Variants of a minibinder against a Streptomyces Uma2 family endonuclease

The starting design was a 69-residue minibinder that set all three of its helices against the target, a Uma2 family endonuclease from Streptomyces.

Target sequence: MSVAYHHAGPWTVEEVLALPEDTTERTELVGGQLMMSPAPTVAHQLASHRLNALLMRAADDAGADVMILEAINVIVPDGLLIPDLAIVDATAVRNAGLAIHAHDVLAVAEIASPSTRLTARKLKPALYATASIEHYWRIDLDPAPRVTIGRRRAEAYEEQPPVLAGGRVRLDEPFPVDFDPASLTIR

Starting binder: MSVQQKLAAQFLFLVSLIQTVDRRRRESDGGDAEEIDRAEDIADAQFEEFIRLVKENGFPFLQIFEALH

The two are predicted to dock like this:
């Protein structure tokens, strides 16, 4: 962790948001404990960028009043998380500073890697569902891109079978979306 | 400790365990891949067991977080 000072005891959201910017690591907060992750790989950044472009196009086509944000702070119960992408109510974005509250988030997406697999598959979905975020998408890139779509059911997500490269991710909510997971990687 | 407090402590332990496994995978040169795979399976199973216990005790996650404060 590249924090400017050591900290005793539980962290608060305010303390984490006040930390100096650190471009080598991302700092999340769960239950007073920091969660650190490395800067994303090029493949991760490409997938995030292409997914953003796809979703932005789909939102515009549908006339949806949302913003698609990459790596923004989301305030959740007893924590602060940084989804790879978030679909956020546009009014909330216009009024926001350092963070968005989970109740203004329509969907989150996590791009998993081998080194973040448990966090993306187990921990963060439980936290997002507890925060009442209705849609959760997991993108796995290795060995080939695939997308898992989850819809919240209580404090968990009910997941559909993964859509593999060559298939179609088709959704009606939060707005119509239709794409091939293969589009998230370089051919 | 109350059941709620025990579950809260277990949750924090699981957060730490998951972060440790993911960090080991990130820092590995591949020589310990089988050991890391086993640790991942254990952490996954422990997280699933925690979810079952939360459901059995009828606590929403928000109540578990209250026990941390």
């Amino acid at each position: 962790m590249s924090v400017a000072y050591h900290h005793a005891g539980p962290w608060t959201v305010e303390e984490v948001l006040a930390l100096p910017e650190d471009t080598t690591e991302r700092t999340e907060l769960v239950g007073g404990q920091l969660m650190m992750s490395p800067a994303p790989t090029v493949a991760h950044q490409l997938a995030s960028h292409r997914l953003n472009a796809l979703l932005m196009r789909a939102a515009d086509d549908a006339g949806a009043d949302v913003m698609i944000l990459e790596a923004i702070n989301v305030i959740v119960p007893d924590g602060l998380l940084i989804p790879d992408l978030a679909i956020v109510d546009a009014t909330a974005v216009r009024n926001a500073g350092l963070a968005i509250h989970a109740h203004d988030v329509l969907a989150v997406a996590e791009i998993a890697s081998p080194s973040t697999r448990l966090t993306a598959r187990k921990l963060k979905p439980a936290l997002y569902a507890t925060a009442s975020i209705e849609h959760y998408w997991r993108i796995d890139l290795d060995p080939a891109p695939r997308v898992t779509i989850g819809r919240r059911r209580a404090e968990a997500y009910e997941e559909q079978p993964p859509v593999l490269a060559g298939g179609r991710v088709r959704l009606d909510e939060p707005f119509p979306v239709d794409f091939d997971p293969a589009s998230l990687t370089i051919r | 400790m109350s059941v709620q407090q025990k579950l809260a402590a277990q949750f924090l332990f699981l957060v730490s365990l998951i972060q440790t496994v993911d960090r080991r995978r990130r820092e590995s040169d591949g020589g310990d891949a089988e050991e890391i795979d086993r640790a991942e399976d254990i952490a996954d199973a422990q997280f699933e067991e925690f979810i079952r216990l939360v459901k059995e005790n009828g606590f929403p996650f928000l109540q578990i977080f209250e026990a941390l404060h």

Every structure and binding outcome here was computed rather than measured. Helix 1 laid Phe11, Val15 and Ile18 across a hydrophobic patch formed by target Val30, Met35, Leu118 and Leu123, while its Asp22 hydrogen-bonded to target Leu118 and Thr119. Helix 2 presented acidic side chains to target Arg117 and Lys122. Helix 3 lay against target Pro77, Asp78, Thr130 and Glu155.

1. Proline 60 to threonine was predicted to be favorable for binding. Either residue in this binder loop only grazed target Glu155. Elsewhere, backbone hydrogen bonds appeared from binder Leu12 to target Gln33 and from binder Leu62 to target Glu155, and binder Phe65 shifted from target Pro77 to Thr130. Removing proline's constraint may have let the binder settle differently. This mutant became the current lead.

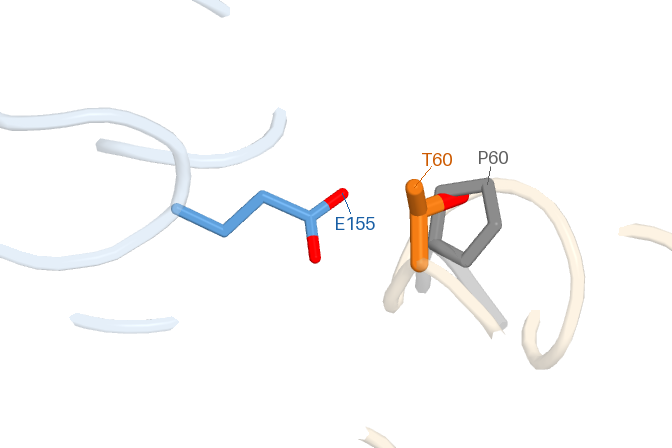
Proline 60 to threonine beside target Glu155, with the old side chain gray, the new one orange and the target residue blue. Only one of the repeated predictions is pictured each time, with dashes for its possible hydrogen bonds; the description keeps to bonds found in a majority of the models.

2. Glutamate 48 to threonine with phenylalanine 65 to tyrosine left modelled binding about equal to that of the current lead. Thr48 replaced a salt bridge to target Lys122 with a hydrogen bond, and Tyr65 kept the packing against target Asp78, Leu127 and Thr130. Neither edit was kept.

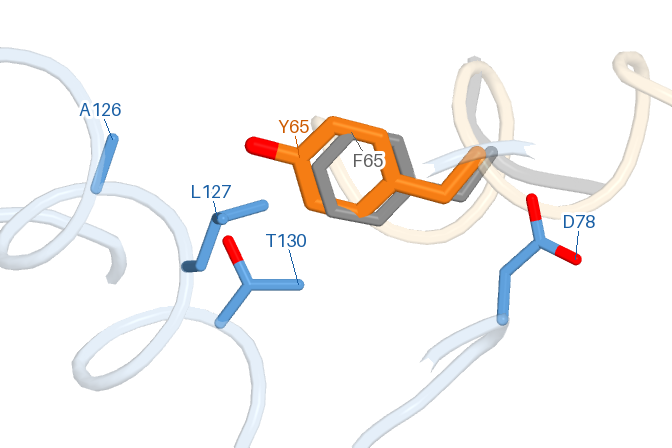
Phenylalanine 65 to tyrosine, with target Asp78, Ala126, Leu127 and Thr130.

3. In this binder, phenylalanine 11 to tryptophan with aspartate 22 to histidine sharply reduced predicted binding. Trp11 still lay against target Val30 and Leu123, but His22 lost the hydrogen bonds to target Thr119, and binder Val15 came off target Leu123. Extra bulk at either position could have been responsible, and both edits were dropped.

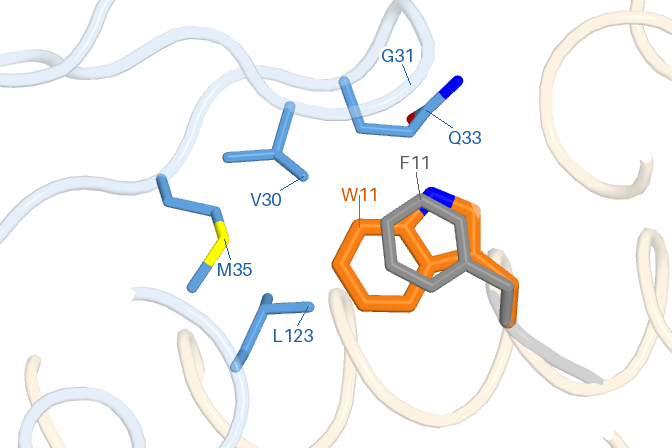
Phenylalanine 11 to tryptophan near target Val30, Met35 and Leu123, with the old binder superimposed on the new pose.

4. Leucine 68 to valine was computed to be a probable wash. Leu68 had only brushed target Gly31 and Asp78, and although Val68 settled against that glycine, the contact brought no evident benefit. Leucine stayed.

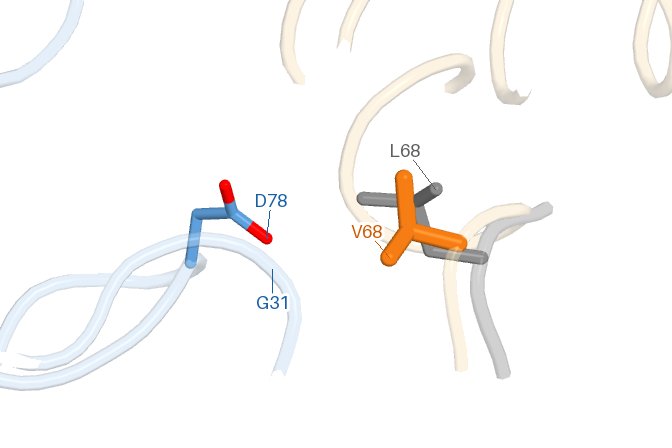
Leucine 68 to valine, with target Gly31 and Asp78.

5. The short version for leucine 62 to valine was likely no change in predicted binding. The shorter residue gave up packing against target Pro77 and Thr130 and the backbone hydrogen bond to target Glu155, which suggested that these contacts mattered little. The current lead stood.

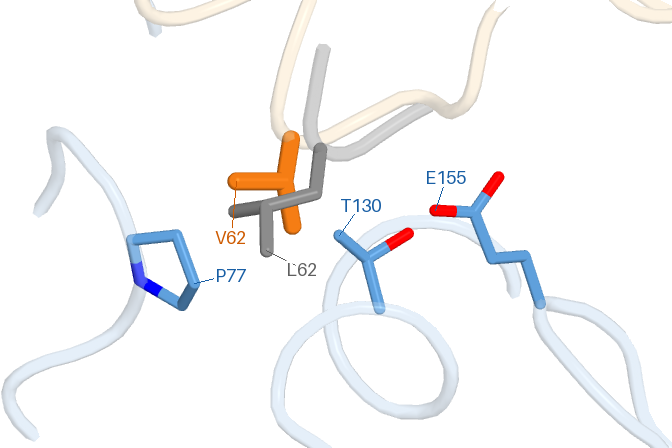
Leucine 62 to valine, with target Pro77, Thr130 and Glu155.

6. Leucine 62 to histidine had essentially no predicted effect. His62 kept the backbone hydrogen bond to target Glu155 but lost leucine's packing, again implying an undemanding position. The edit was not carried forward.

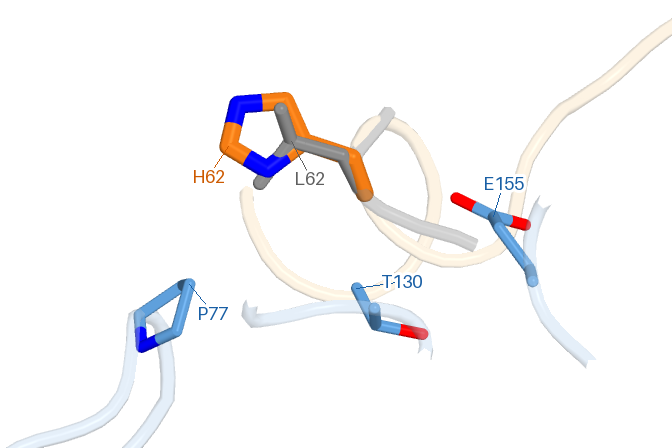
Leucine 62 to histidine, with target Pro77, Thr130 and Glu155.

7. Aspartate 44 to alanine with glutamate 48 to aspartate was predicted to make the binder more potent than the current lead. Both original acids had formed salt bridges with target Lys122. Asp48 maintained one, while Ala44 made only glancing contact. One acid may have been enough, and alanine suits a helix better than aspartate, but the contacts alone did not explain the gain. Both edits were kept.

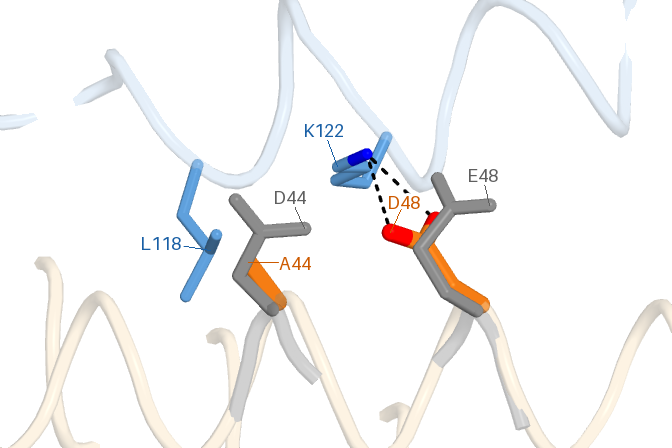
Aspartate 44 to alanine and glutamate 48 to aspartate, with target Leu118 and Lys122.

8. Leucine 12 to asparagine with phenylalanine 65 to asparagine reduced this binder's modelled affinity. Asn12 left target Gly31 but gained a hydrogen bond to target Gln33, as did binder Ser16. Asn65 lost the ring's packing against target Asp78, Leu127 and Thr130. A small polar group probably covered that partly hydrophobic surface poorly, though the edits were not separated. Neither was retained.

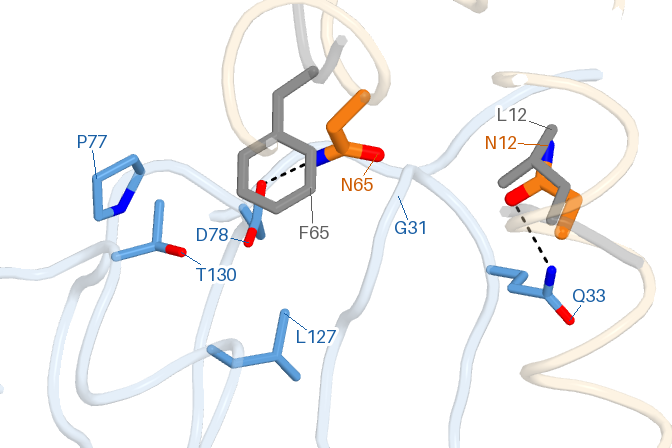
Leucine 12 to asparagine and phenylalanine 65 to asparagine, with target Gly31, Gln33, Asp78, Leu127 and Thr130.

9. Aspartate 22 to serine with glutamate 40 to threonine came out about even in the prediction. Ser22 exchanged hydrogen bonds to target Leu118 and Thr119 for one to the backbone of target Ser115. Thr40 stayed against target Leu118 but lost the salt bridge to target Arg117. Neither acid seemed indispensable, though both remained in the current lead.

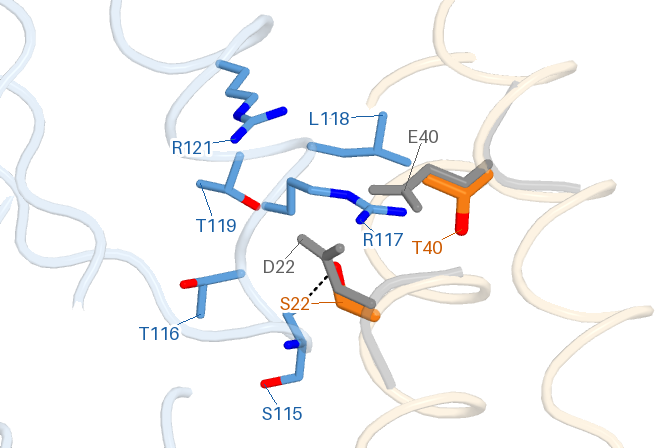
Aspartate 22 to serine and glutamate 40 to threonine, with target Ser115 through Thr119 and Arg121.

10. For aspartate 48 to tryptophan, the prediction was, in short, much worse binding. The salt bridge to target Lys122 vanished, and the indole found no stable contact. With alanine now at binder position 44, the edit removed that lysine's remaining acidic partner, a plausible reason for so large a loss. Asp48 stayed.

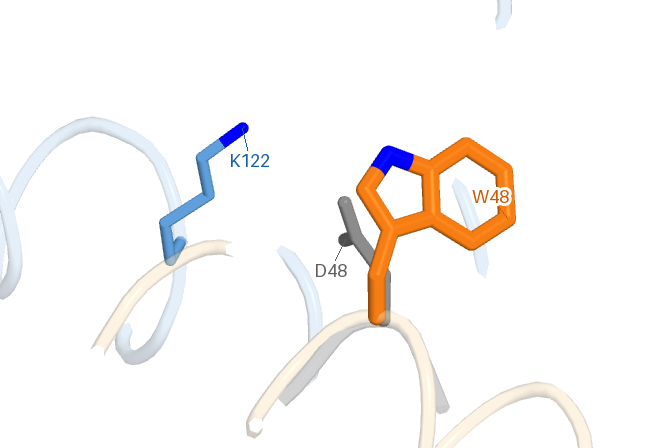
Aspartate 48 to tryptophan, with target Lys122.

11. Arginine 25 to glutamate with glutamate 40 to phenylalanine was computed to be roughly neutral. Glu25 turned a like-charge approach to target Arg117 into a salt bridge, while Phe40 gave up its position's bridge and rested against target Arg117 and Leu118. The charge pairing had in effect moved, perhaps explaining the even result. Neither edit was adopted.

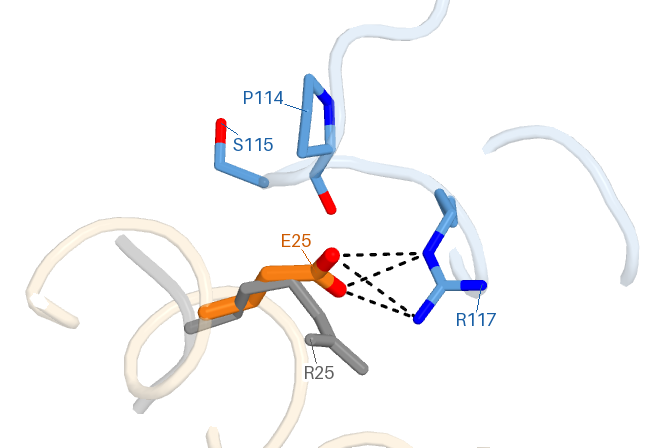
Arginine 25 to glutamate, with target Pro114, Ser115 and Arg117.

12. Leucine 12 to glutamine with phenylalanine 65 to leucine gave stronger expected binding than the current lead. Gln12 hydrogen-bonded to the backbone of target Gly31, where leucine had only packed, and binder Ser16 gained a hydrogen bond to target Gln33. Leu65 left target Asp78 but, unlike asparagine, still covered target Leu127 and Thr130. Binder Phe61 also reached target Leu127. The pair apparently added polar bonds while preserving hydrophobic cover, and both edits were carried forward.

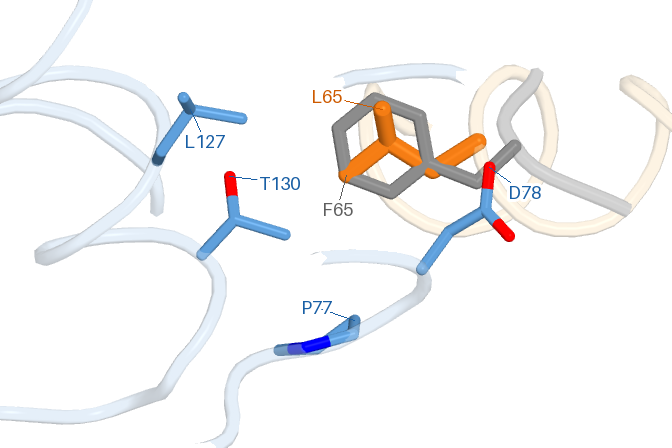
Phenylalanine 65 to leucine, with target Pro77, Asp78, Leu127 and Thr130.

13. In this binder, isoleucine 18 to tyrosine with arginine 25 to tyrosine reduced predicted binding. Tyr18 kept target Leu118 but traded target Thr119 for Lys122 and Leu123, while Tyr25 lost the packing against target Pro114 and Ser115. Since position 25 had accepted glutamate, a poorly fitting ring at 18 seemed the likelier cause. Both edits were discarded.

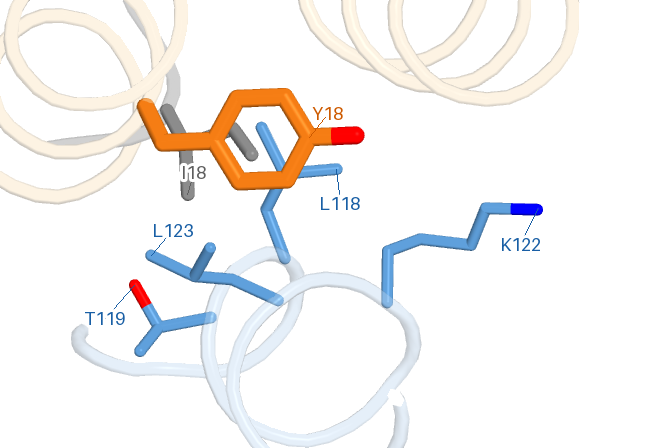
Isoleucine 18 to tyrosine, with target Leu118, Thr119, Lys122 and Leu123.

14. Arginine 25 to alanine was modelled as a probable wash. Truncation removed the packing against target Pro114 and Ser115, but also the like charge near target Arg117, and these effects may have cancelled. The current lead was unchanged.

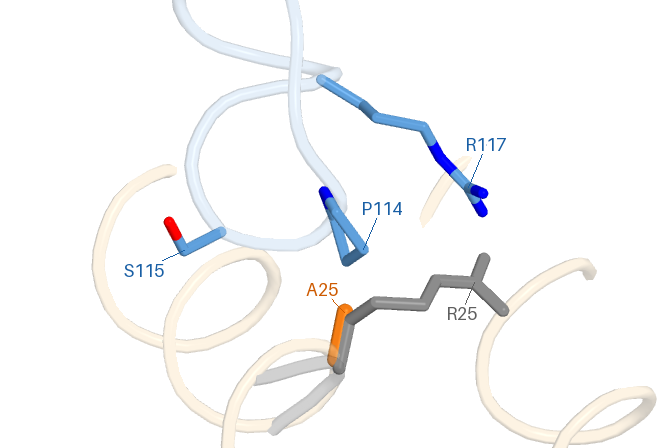
Arginine 25 to alanine, with target Pro114, Ser115 and Arg117.

15. The short version for valine 15 to aspartate with glutamate 40 to isoleucine was far weaker predicted binding. Val15 had nestled among target Val30, Gln33, Met35 and Leu123, a patch that Asp15 scarcely reached. Salt bridges from binder positions 37 and 40 to target Arg117 also disappeared, as did the bond from binder Gln12 to target Gly31. Earlier mutants had tolerated losing Glu40, so a charge in the hydrophobic patch was the stronger suspect. Neither edit was kept.

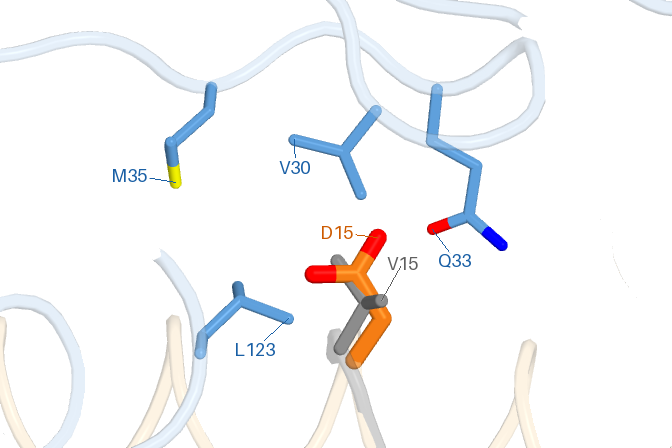
Valine 15 to aspartate, with target Val30, Gln33, Met35 and Leu123.

16. Threonine 60 to serine with phenylalanine 61 to leucine had no appreciable computed effect. Ser60, like threonine, only skimmed target Glu155. Leu61 lost target Leu127 and Thr130 but kept its packing against target Ala126 and its backbone hydrogen bond to target Glu155, which apparently sufficed. The current lead stood.

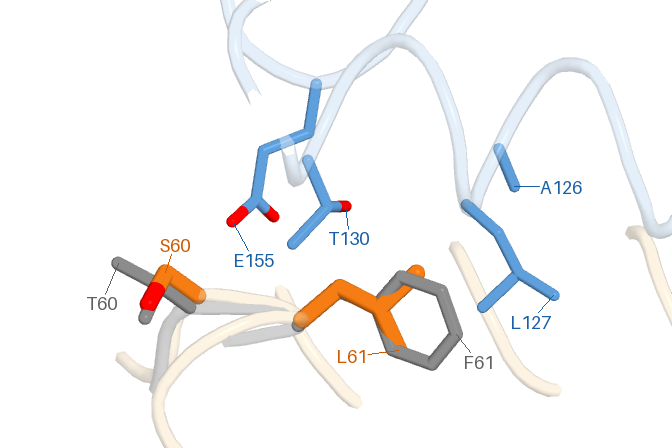
Threonine 60 to serine and phenylalanine 61 to leucine, with target Ala126, Leu127, Thr130 and Glu155.

The best design overall was mutant 12, carrying Gln12, Ala44, Asp48, Thr60 and Leu65. It was predicted to bind far better than the starting design, and its interface was modelled with confidence.

Final binder: MSVQQKLAAQFQFLVSLIQTVDRRRRESDGGDAEEIDRAEDIAAAQFDEFIRLVKENGFTFLQILEALH

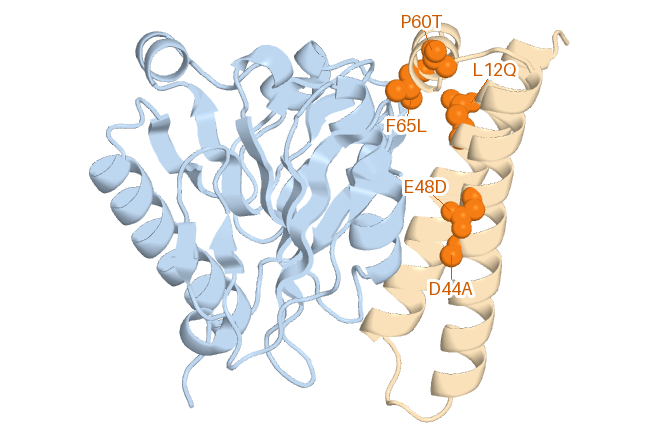
The final complex, with the target pale blue, the binder pale orange and the side chains that differ from the start as orange spheres.

Against this target, the predictions favored a hydrophobic face on binder helix 1, with Phe11, Val15 and Ile18 covering target Val30, Met35, Leu118 and Leu123. They also favored a small hydrogen-bonding residue at binder position 22, and a polar partner for target Lys122, best supplied by binder Asp48 alongside Ala44. Binder Gln12, reaching the backbone of target Gly31, did well together with binder Leu65 over target Leu127 and Thr130, and threonine was preferred to proline at binder position 60. Binder positions 25, 40, 61, 62 and 68 each tolerated some substitution. The clearest thing to avoid in the binder was tryptophan at 48. On the less certain evidence of paired edits, the predictions also disfavored a charge at 15, larger rings at 11, 18 or 22, and a small polar side chain at 65.